Side-chain replacements in a nanobody designed against a Microcystis head-tail joining protein

The target was a head-tail joining protein from Microcystis.

Target sequence: MLNENLDTFLDLDHFAVTATLGNVAVKVIFDDTFAAFELGAEGRSITAFGKSSDLINVSHGDGIEVNGIDYVVVGVQPQGDGAFTLLILKQQ

Starting nanobody, numbered sequentially like the target: QVQLVESGGGLVQTGDSLRLSCAASGRTSSINIMGWFRQAPGKERELVAAIQWSRGSTYYADFAKGRFTISRDNAKNMLYLRMSSLKPEDTAVYYCAARVLLYTGDTSERKIYWGQGTQVTVSS

All structures and changes in binding were predicted by computation, and none was checked by experiment.

Trial 1 combined A97G, Y103F and K111N in the binder's CDR3. Tyr103 had packed against target Ala35, Leu86 and Ile88, while Ala97 and Lys111 had no steady contact. The variant ranked better than the start and became the best design so far. In a shifted pose, Phe103 lay against target Phe34, Thr47 and Leu86, and Asn111 hydrogen-bonded to target Gln79 and the Gly80 backbone. Either the better hydrophobic match or the new polar bonds may have helped.

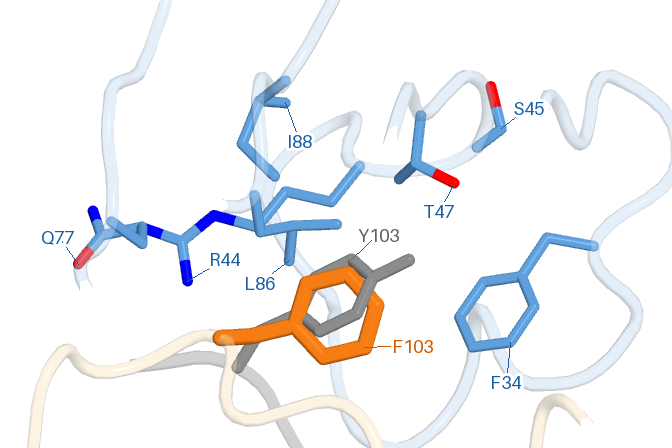
Y103F near target Phe34, Thr47 and Leu86, with the old side chain gray, the new one orange and target residues blue. Here and below, any dashes link polar atoms that lie close in one sampled model; a bond that most other predictions lack is treated as absent in the text.

Trial 2 introduced I51H in CDR2 with F103A and G105I in CDR3. Ile51 had grazed target Phe15, Phe103 had covered the patch around target Leu86, and the Gly105 backbone had bonded to target Gln77. This design ranked far worse. His51 remained peripheral, Ala103 scarcely reached the target and Ile105 lost contact, so reduced burial and the missing bond probably contributed.

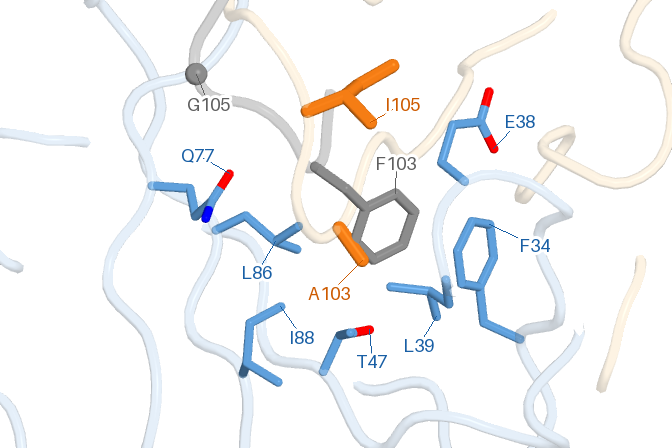
F103A and G105I with target Phe34, Thr47, Gln77 and Leu86.

Trial 3 tested Q52R and Y59Q in CDR2 with L101I in CDR3. Gln52 had touched target Phe15 and bonded to the Phe30 backbone, Tyr59 had rested on target His14 and Phe15, and Leu101 on target Phe49 and Leu86. The result ranked worse. Those contacts persisted, and Arg52 even added a salt bridge to target Asp31, leaving the decline without a clear explanation.

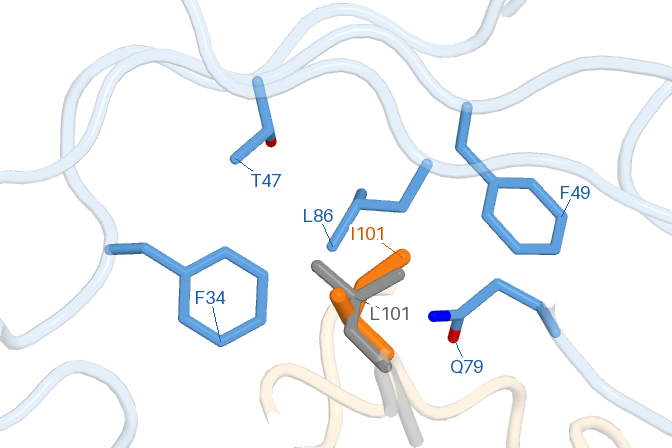
L101I beside target Phe34, Phe49 and Leu86.

Trial 4 paired S30W in CDR1 with Q52V. Ser30 had only brushed target Phe34, whereas Gln52 had bonded to the target backbone at Phe30. The pair ranked far worse, and no reliable complex was predicted. Valine cannot form that side-chain bond, although the bulky tryptophan could also have been responsible.

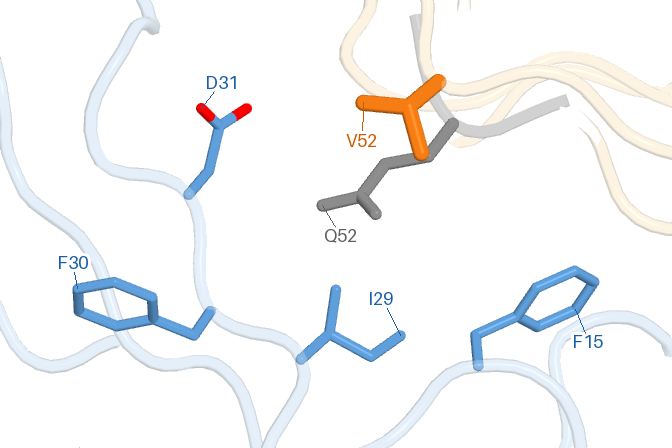
Q52V with target Phe15, Phe30 and Asp31.

Trial 5 made S57K in CDR2 and I112Y in CDR3. Ser57 had touched target Phe15, and Ile112 had skimmed target Asp7 and Leu10. The ranking was about the same, and neither replacement was kept. Lys57 still met target Phe15, while Tyr112 packed against target Leu6 and Leu10 without evident benefit.

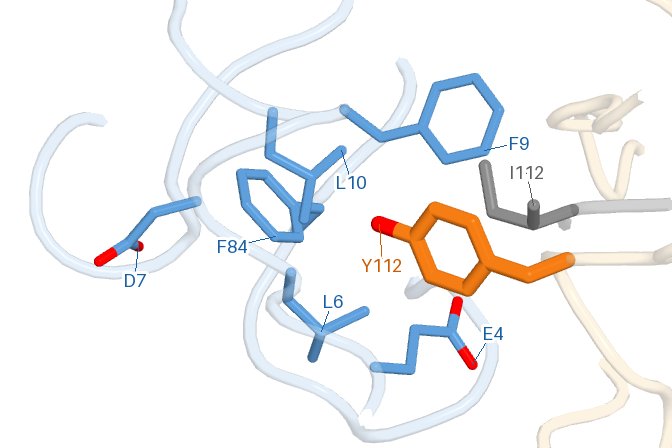
I112Y near target Leu6, Asp7 and Leu10.

In trial 6, F103S alone replaced the ring lying against target Phe34, Thr47 and Leu86. It ranked worse than the best design so far. Ser103 made no lasting contact, and binder Gly105 and Asn111 lost bonds to target Gln77 and Gln79, respectively. The ring probably both covered this largely nonpolar surface and steadied the loop.

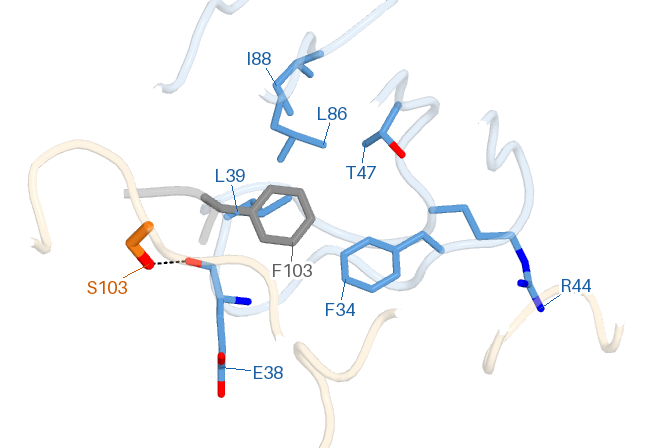
F103S with target Phe34, Thr47 and Leu86.

Trial 7 combined R99K in CDR3 with the reversions F103Y and N111K. Arg99 had bonded to the target backbone at Asp7 and Leu10 and packed against Phe49; Phe103 and Asn111 had engaged the target around Leu86 and Gln79. The variant ranked far worse and had no dependable pose. Lysine may have failed to reproduce arginine's bonds, but the reversions also removed favorable-looking contacts.

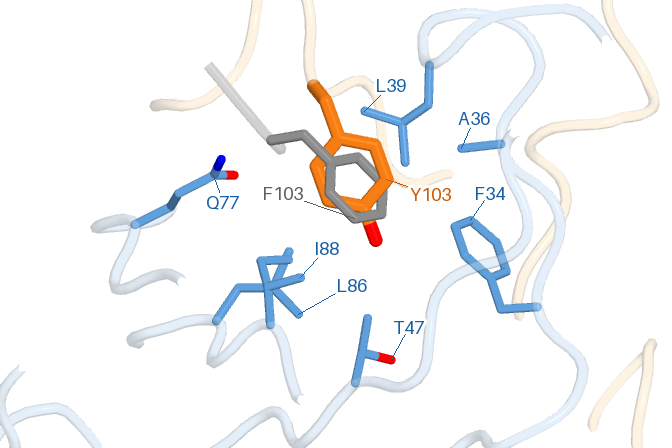
F103Y near target Phe34, Thr47, Leu86 and Ile88.

Trial 8 introduced A50S and S54Q in CDR2 with I112R. Ala50 had touched target Phe15, Ser54 had bonded to target Asp31, and Ile112 had grazed target Asp7 and Leu10. The design ranked no better or worse, and was set aside. Ser50 kept its contact, Gln54 leaned on target Asp31 and Phe34, and Arg112 formed a salt bridge with target Asp7. Lost bonds from binder Gly105 and Asn111 may have offset the gains.

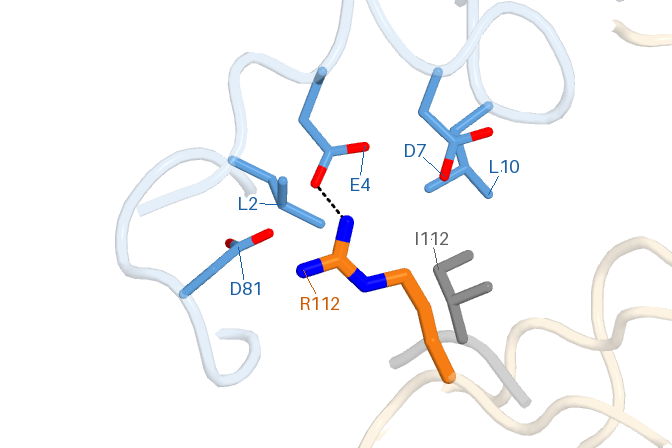
I112R with target Glu4, Asp7 and Leu10.

Trial 9 tested Q52N, F103R and N111K, at residues that had engaged target Phe30, Leu86 and Gln79, respectively, among others. The combination ranked far worse, with no trustworthy pose. Shortening Gln52, placing a charge at a hydrophobic patch and removing the Asn111 amide were all plausible causes.

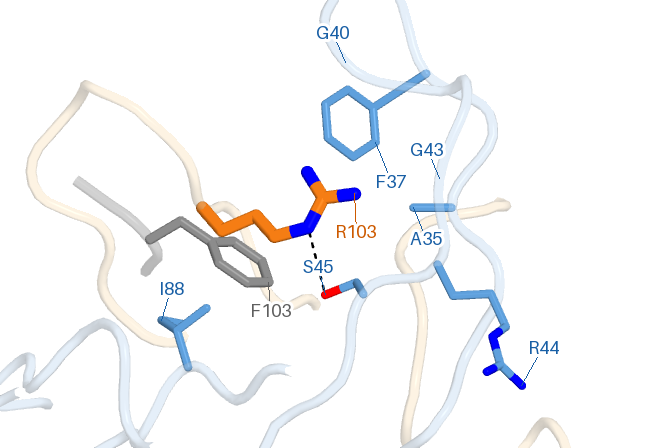
F103R near target Ala35, Phe37 and Ile88.

Trial 10 paired S29R in CDR1 with L101F. Ser29 had brushed target Phe34 and Glu38, and Leu101 had packed against target Phe49 and Leu86. The ranking was essentially unchanged, so neither was retained. Arg29 stayed peripheral, while Phe101 kept the leucine's partners and added target Phe34, suggesting that a ring could fit there.

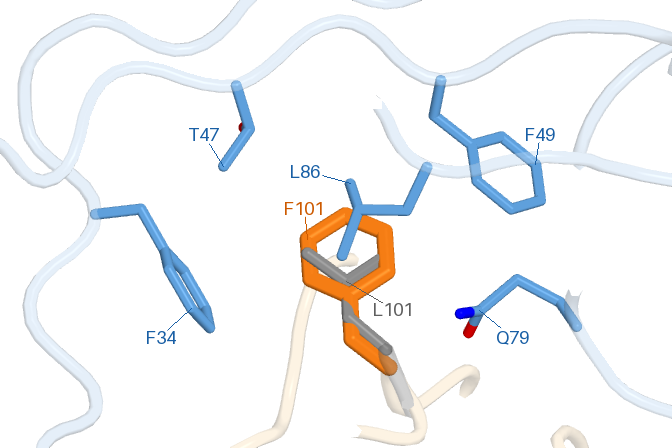
L101F beside target Phe34, Phe49 and Leu86.

Trial 11 made I31M in CDR1 and R99Y. Ile31 had grazed target Phe34, and Arg99 had contacted target Asp7, Leu10 and Phe49. This variant ranked better, and both replacements were carried forward. Met31 remained marginal, but Tyr99 packed against target Leu6, Phe9 and Phe49 and bonded to the Glu4 backbone. An aromatic ring likely suited this hydrophobic cluster better than a charged group, although it was not tested alone.

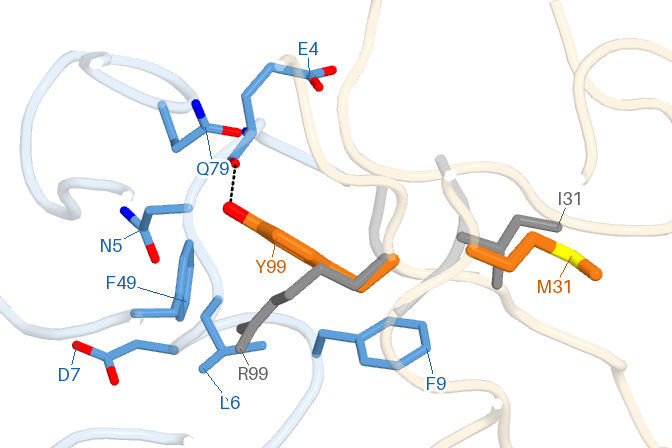
R99Y and I31M, with target Glu4, Leu6, Phe9 and Phe49.

Trial 12 combined A50I, F103Y and N111G. Ala50 had touched target Phe15, Phe103 had covered the patch around target Thr47 and Leu86, and Asn111 had bonded to target Glu4, Gln79 and Gly80. It ranked far worse. Gly111 made no stable contact, Tyr103 left target Thr47 and Leu86, and Ile50 reached target His14 while binder Tyr59 lost its bond there. Each disruption could have contributed.

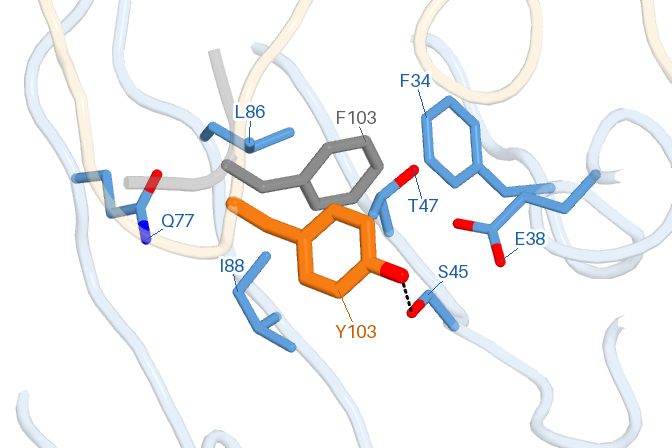
F103Y with target Phe34, Gln77, Leu86 and Ile88.

In trial 13, S30R replaced a serine that had scarcely met target Phe34. The design ranked about level with the best design so far and was not adopted. Arg30 formed a salt bridge with target Glu38, perhaps too exposed to water to add much.

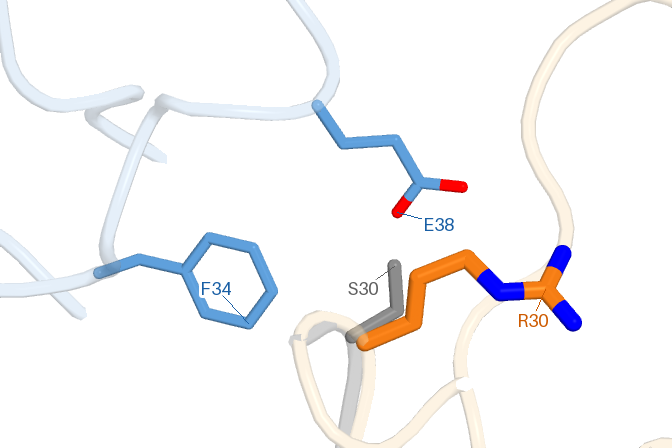
S30R near target Phe34 and Glu38.

Trial 14 paired Y59F with Y99G. Tyr59 had bonded to target His14 and packed against it and Phe15, while Tyr99 had contacted target Glu4, Leu6, Phe9 and Phe49. The pair ranked far worse. In a different pose, Phe59 kept its packing without the bond, and Gly99 lost contact altogether. Removing the ring at binder position 99 was probably the greater loss.

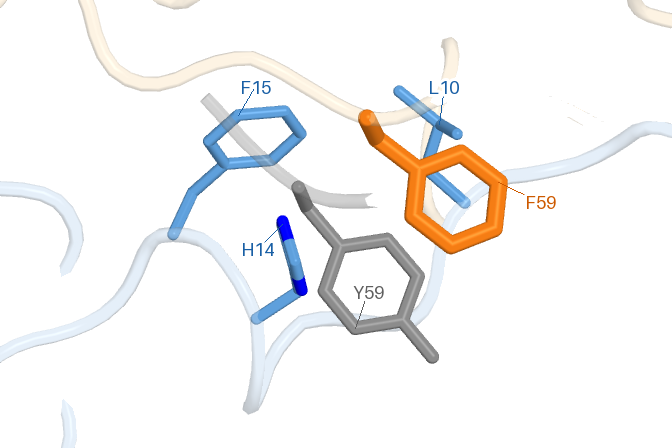
Y59F beside target Leu10, His14 and Phe15.

Trial 15 tested R27K in CDR1 with A50I. Arg27 had formed a salt bridge with target Glu38, and Ala50 had touched target Phe15. The variant ranked worse. Lys27 lost the bridge, and Ile50 spread onto target Leu10 and His14 while binder Gln52 lost its bond to target Phe30. As in trial 12, isoleucine may have crowded its neighbors.

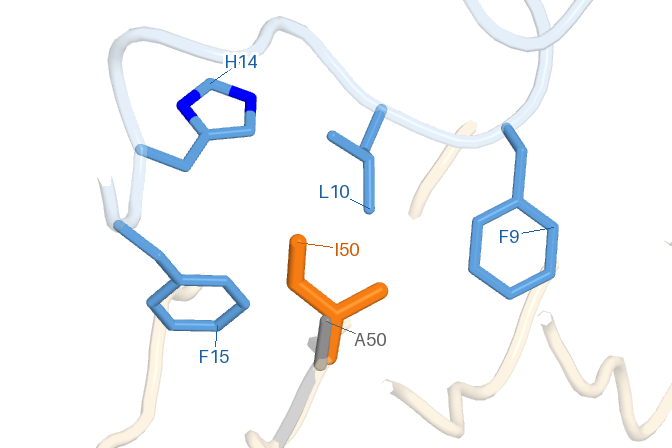
A50I with target Leu10, His14 and Phe15.

In trial 16, L101Y replaced a leucine packed against target Phe34, Phe49 and Leu86. The change ranked better and gave a new best design so far. Tyr101 retained target Phe49 and Leu86 but gained no partner. The contacts did not explain the improvement, and ring size alone seemed insufficient, since the earlier Phe101 variant had brought no gain.

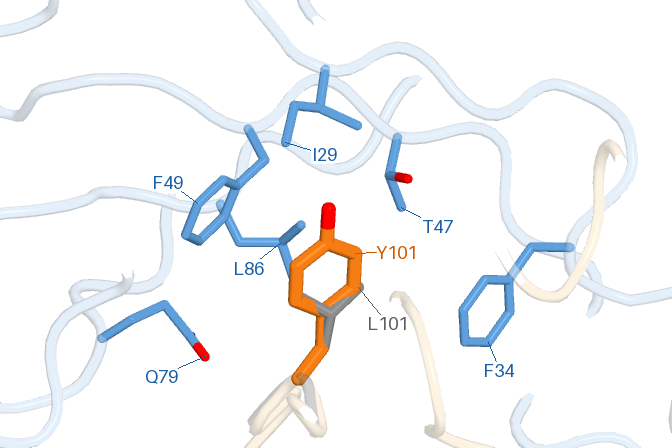
L101Y beside target Phe34, Phe49 and Leu86.

Trial 17 combined S29F, W53I in CDR2, and Y99Q. Ser29 had brushed target Phe34 and Glu38, Trp53 had no steady partner, and Tyr99 had contacted target Glu4, Asn5, Leu6, Phe9 and Phe49. The design ranked worse. Phe29 gained target Glu38 and Leu39, and Ile53 stayed out of contact. Gln99 packed only against target Phe9 and Leu10, while binder Arg110 and Asn111 released target Glu4, suggesting that the tyrosine had helped hold the target's N-terminal segment.

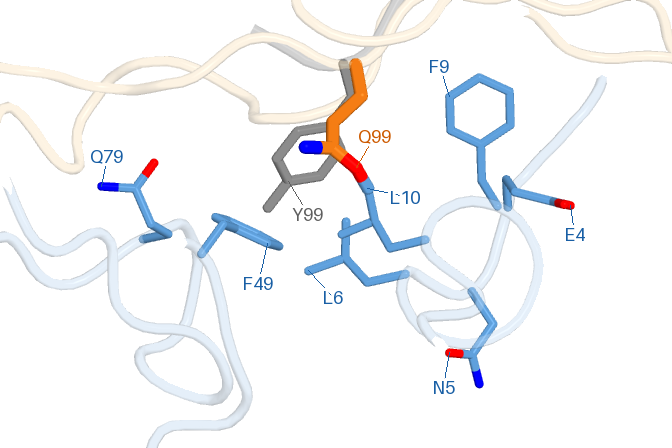
Y99Q with target Glu4, Leu6, Phe9, Leu10 and Phe49.

In trial 18, N111Y replaced the asparagine bonded to target Glu4, Gln79 and Gly80. On its own, it ranked far worse. Tyr111 rested on target Leu2 and Gly80 without those bonds, and binder Tyr99 lost its bond to target Glu4. The site apparently needed a compact polar group.

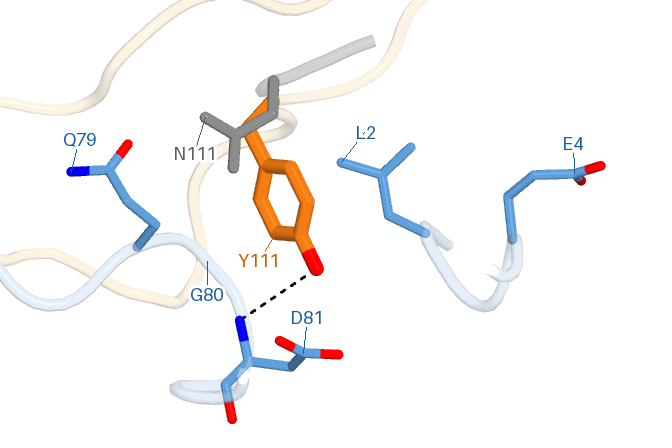
N111Y near target Leu2, Glu4, Gln79 and Gly80.

In trial 19, S54G removed the side chain from a residue bonded to target Asp31 and, through its backbone, Thr33. The ranking hardly moved, and the serine was kept. Gly54 only grazed those residues, so the bonds probably added little, or new packing of binder Arg55 against target Phe30 compensated.

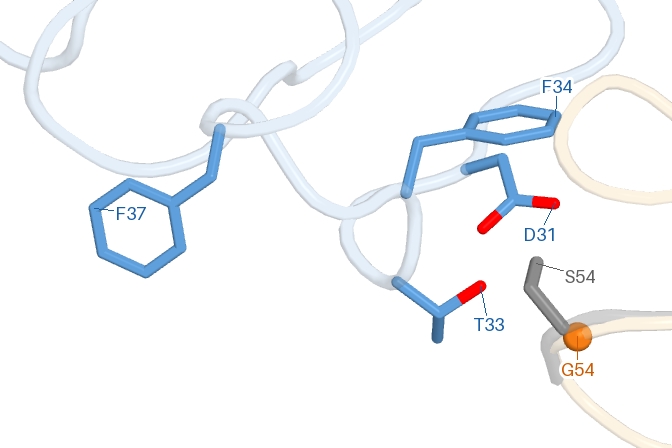
S54G with target Asp31, Thr33 and Phe34.

The best design overall came from trial 16 and carried I31M, A97G, R99Y, L101Y, Y103F and K111N. It ranked far better than the start, and its interface was predicted with moderate confidence.

Final sequence: QVQLVESGGGLVQTGDSLRLSCAASGRTSSMNIMGWFRQAPGKERELVAAIQWSRGSTYYADFAKGRFTISRDNAKNMLYLRMSSLKPEDTAVYYCGAYVYLFTGDTSERNIYWGQGTQVTVSS

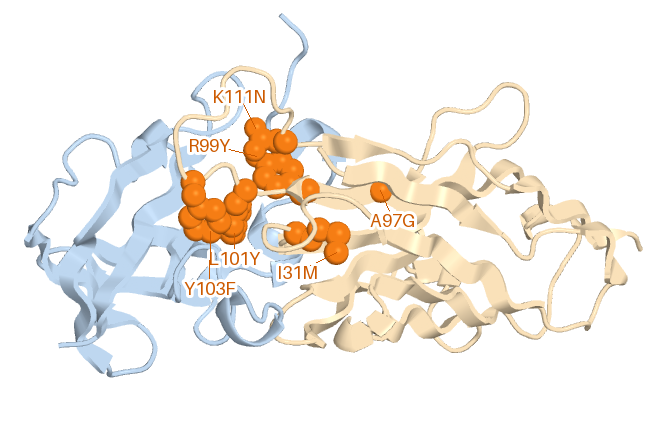
The final complex, with the target pale blue, the binder pale orange and side chains differing from the start shown as orange spheres.

The predictions favored a CDR3 that laid aromatic rings across the target's hydrophobic surface: Tyr99 against target Leu6, Phe9 and Phe49, Tyr101 against target Phe49 and Leu86, and Phe103 against target Phe34, Thr47, Leu86 and Ile88. They also favored a small amide at binder position 111, linking target Glu4, Gln79 and Gly80. Single replacements supported the choices at positions 101, 103 and 111, whereas Tyr99 was supported only by combined changes.

Around target Phe15, the predictions favored a small residue at binder position 50 and retention of Gln52 and Tyr59, although none was varied alone. Additional peripheral salt bridges brought no predicted gain. The changes to avoid were small or polar substitutes for the rings at binder positions 99 and 103, bulk at position 50, and loss of the hydrogen-bonding amide at position 111.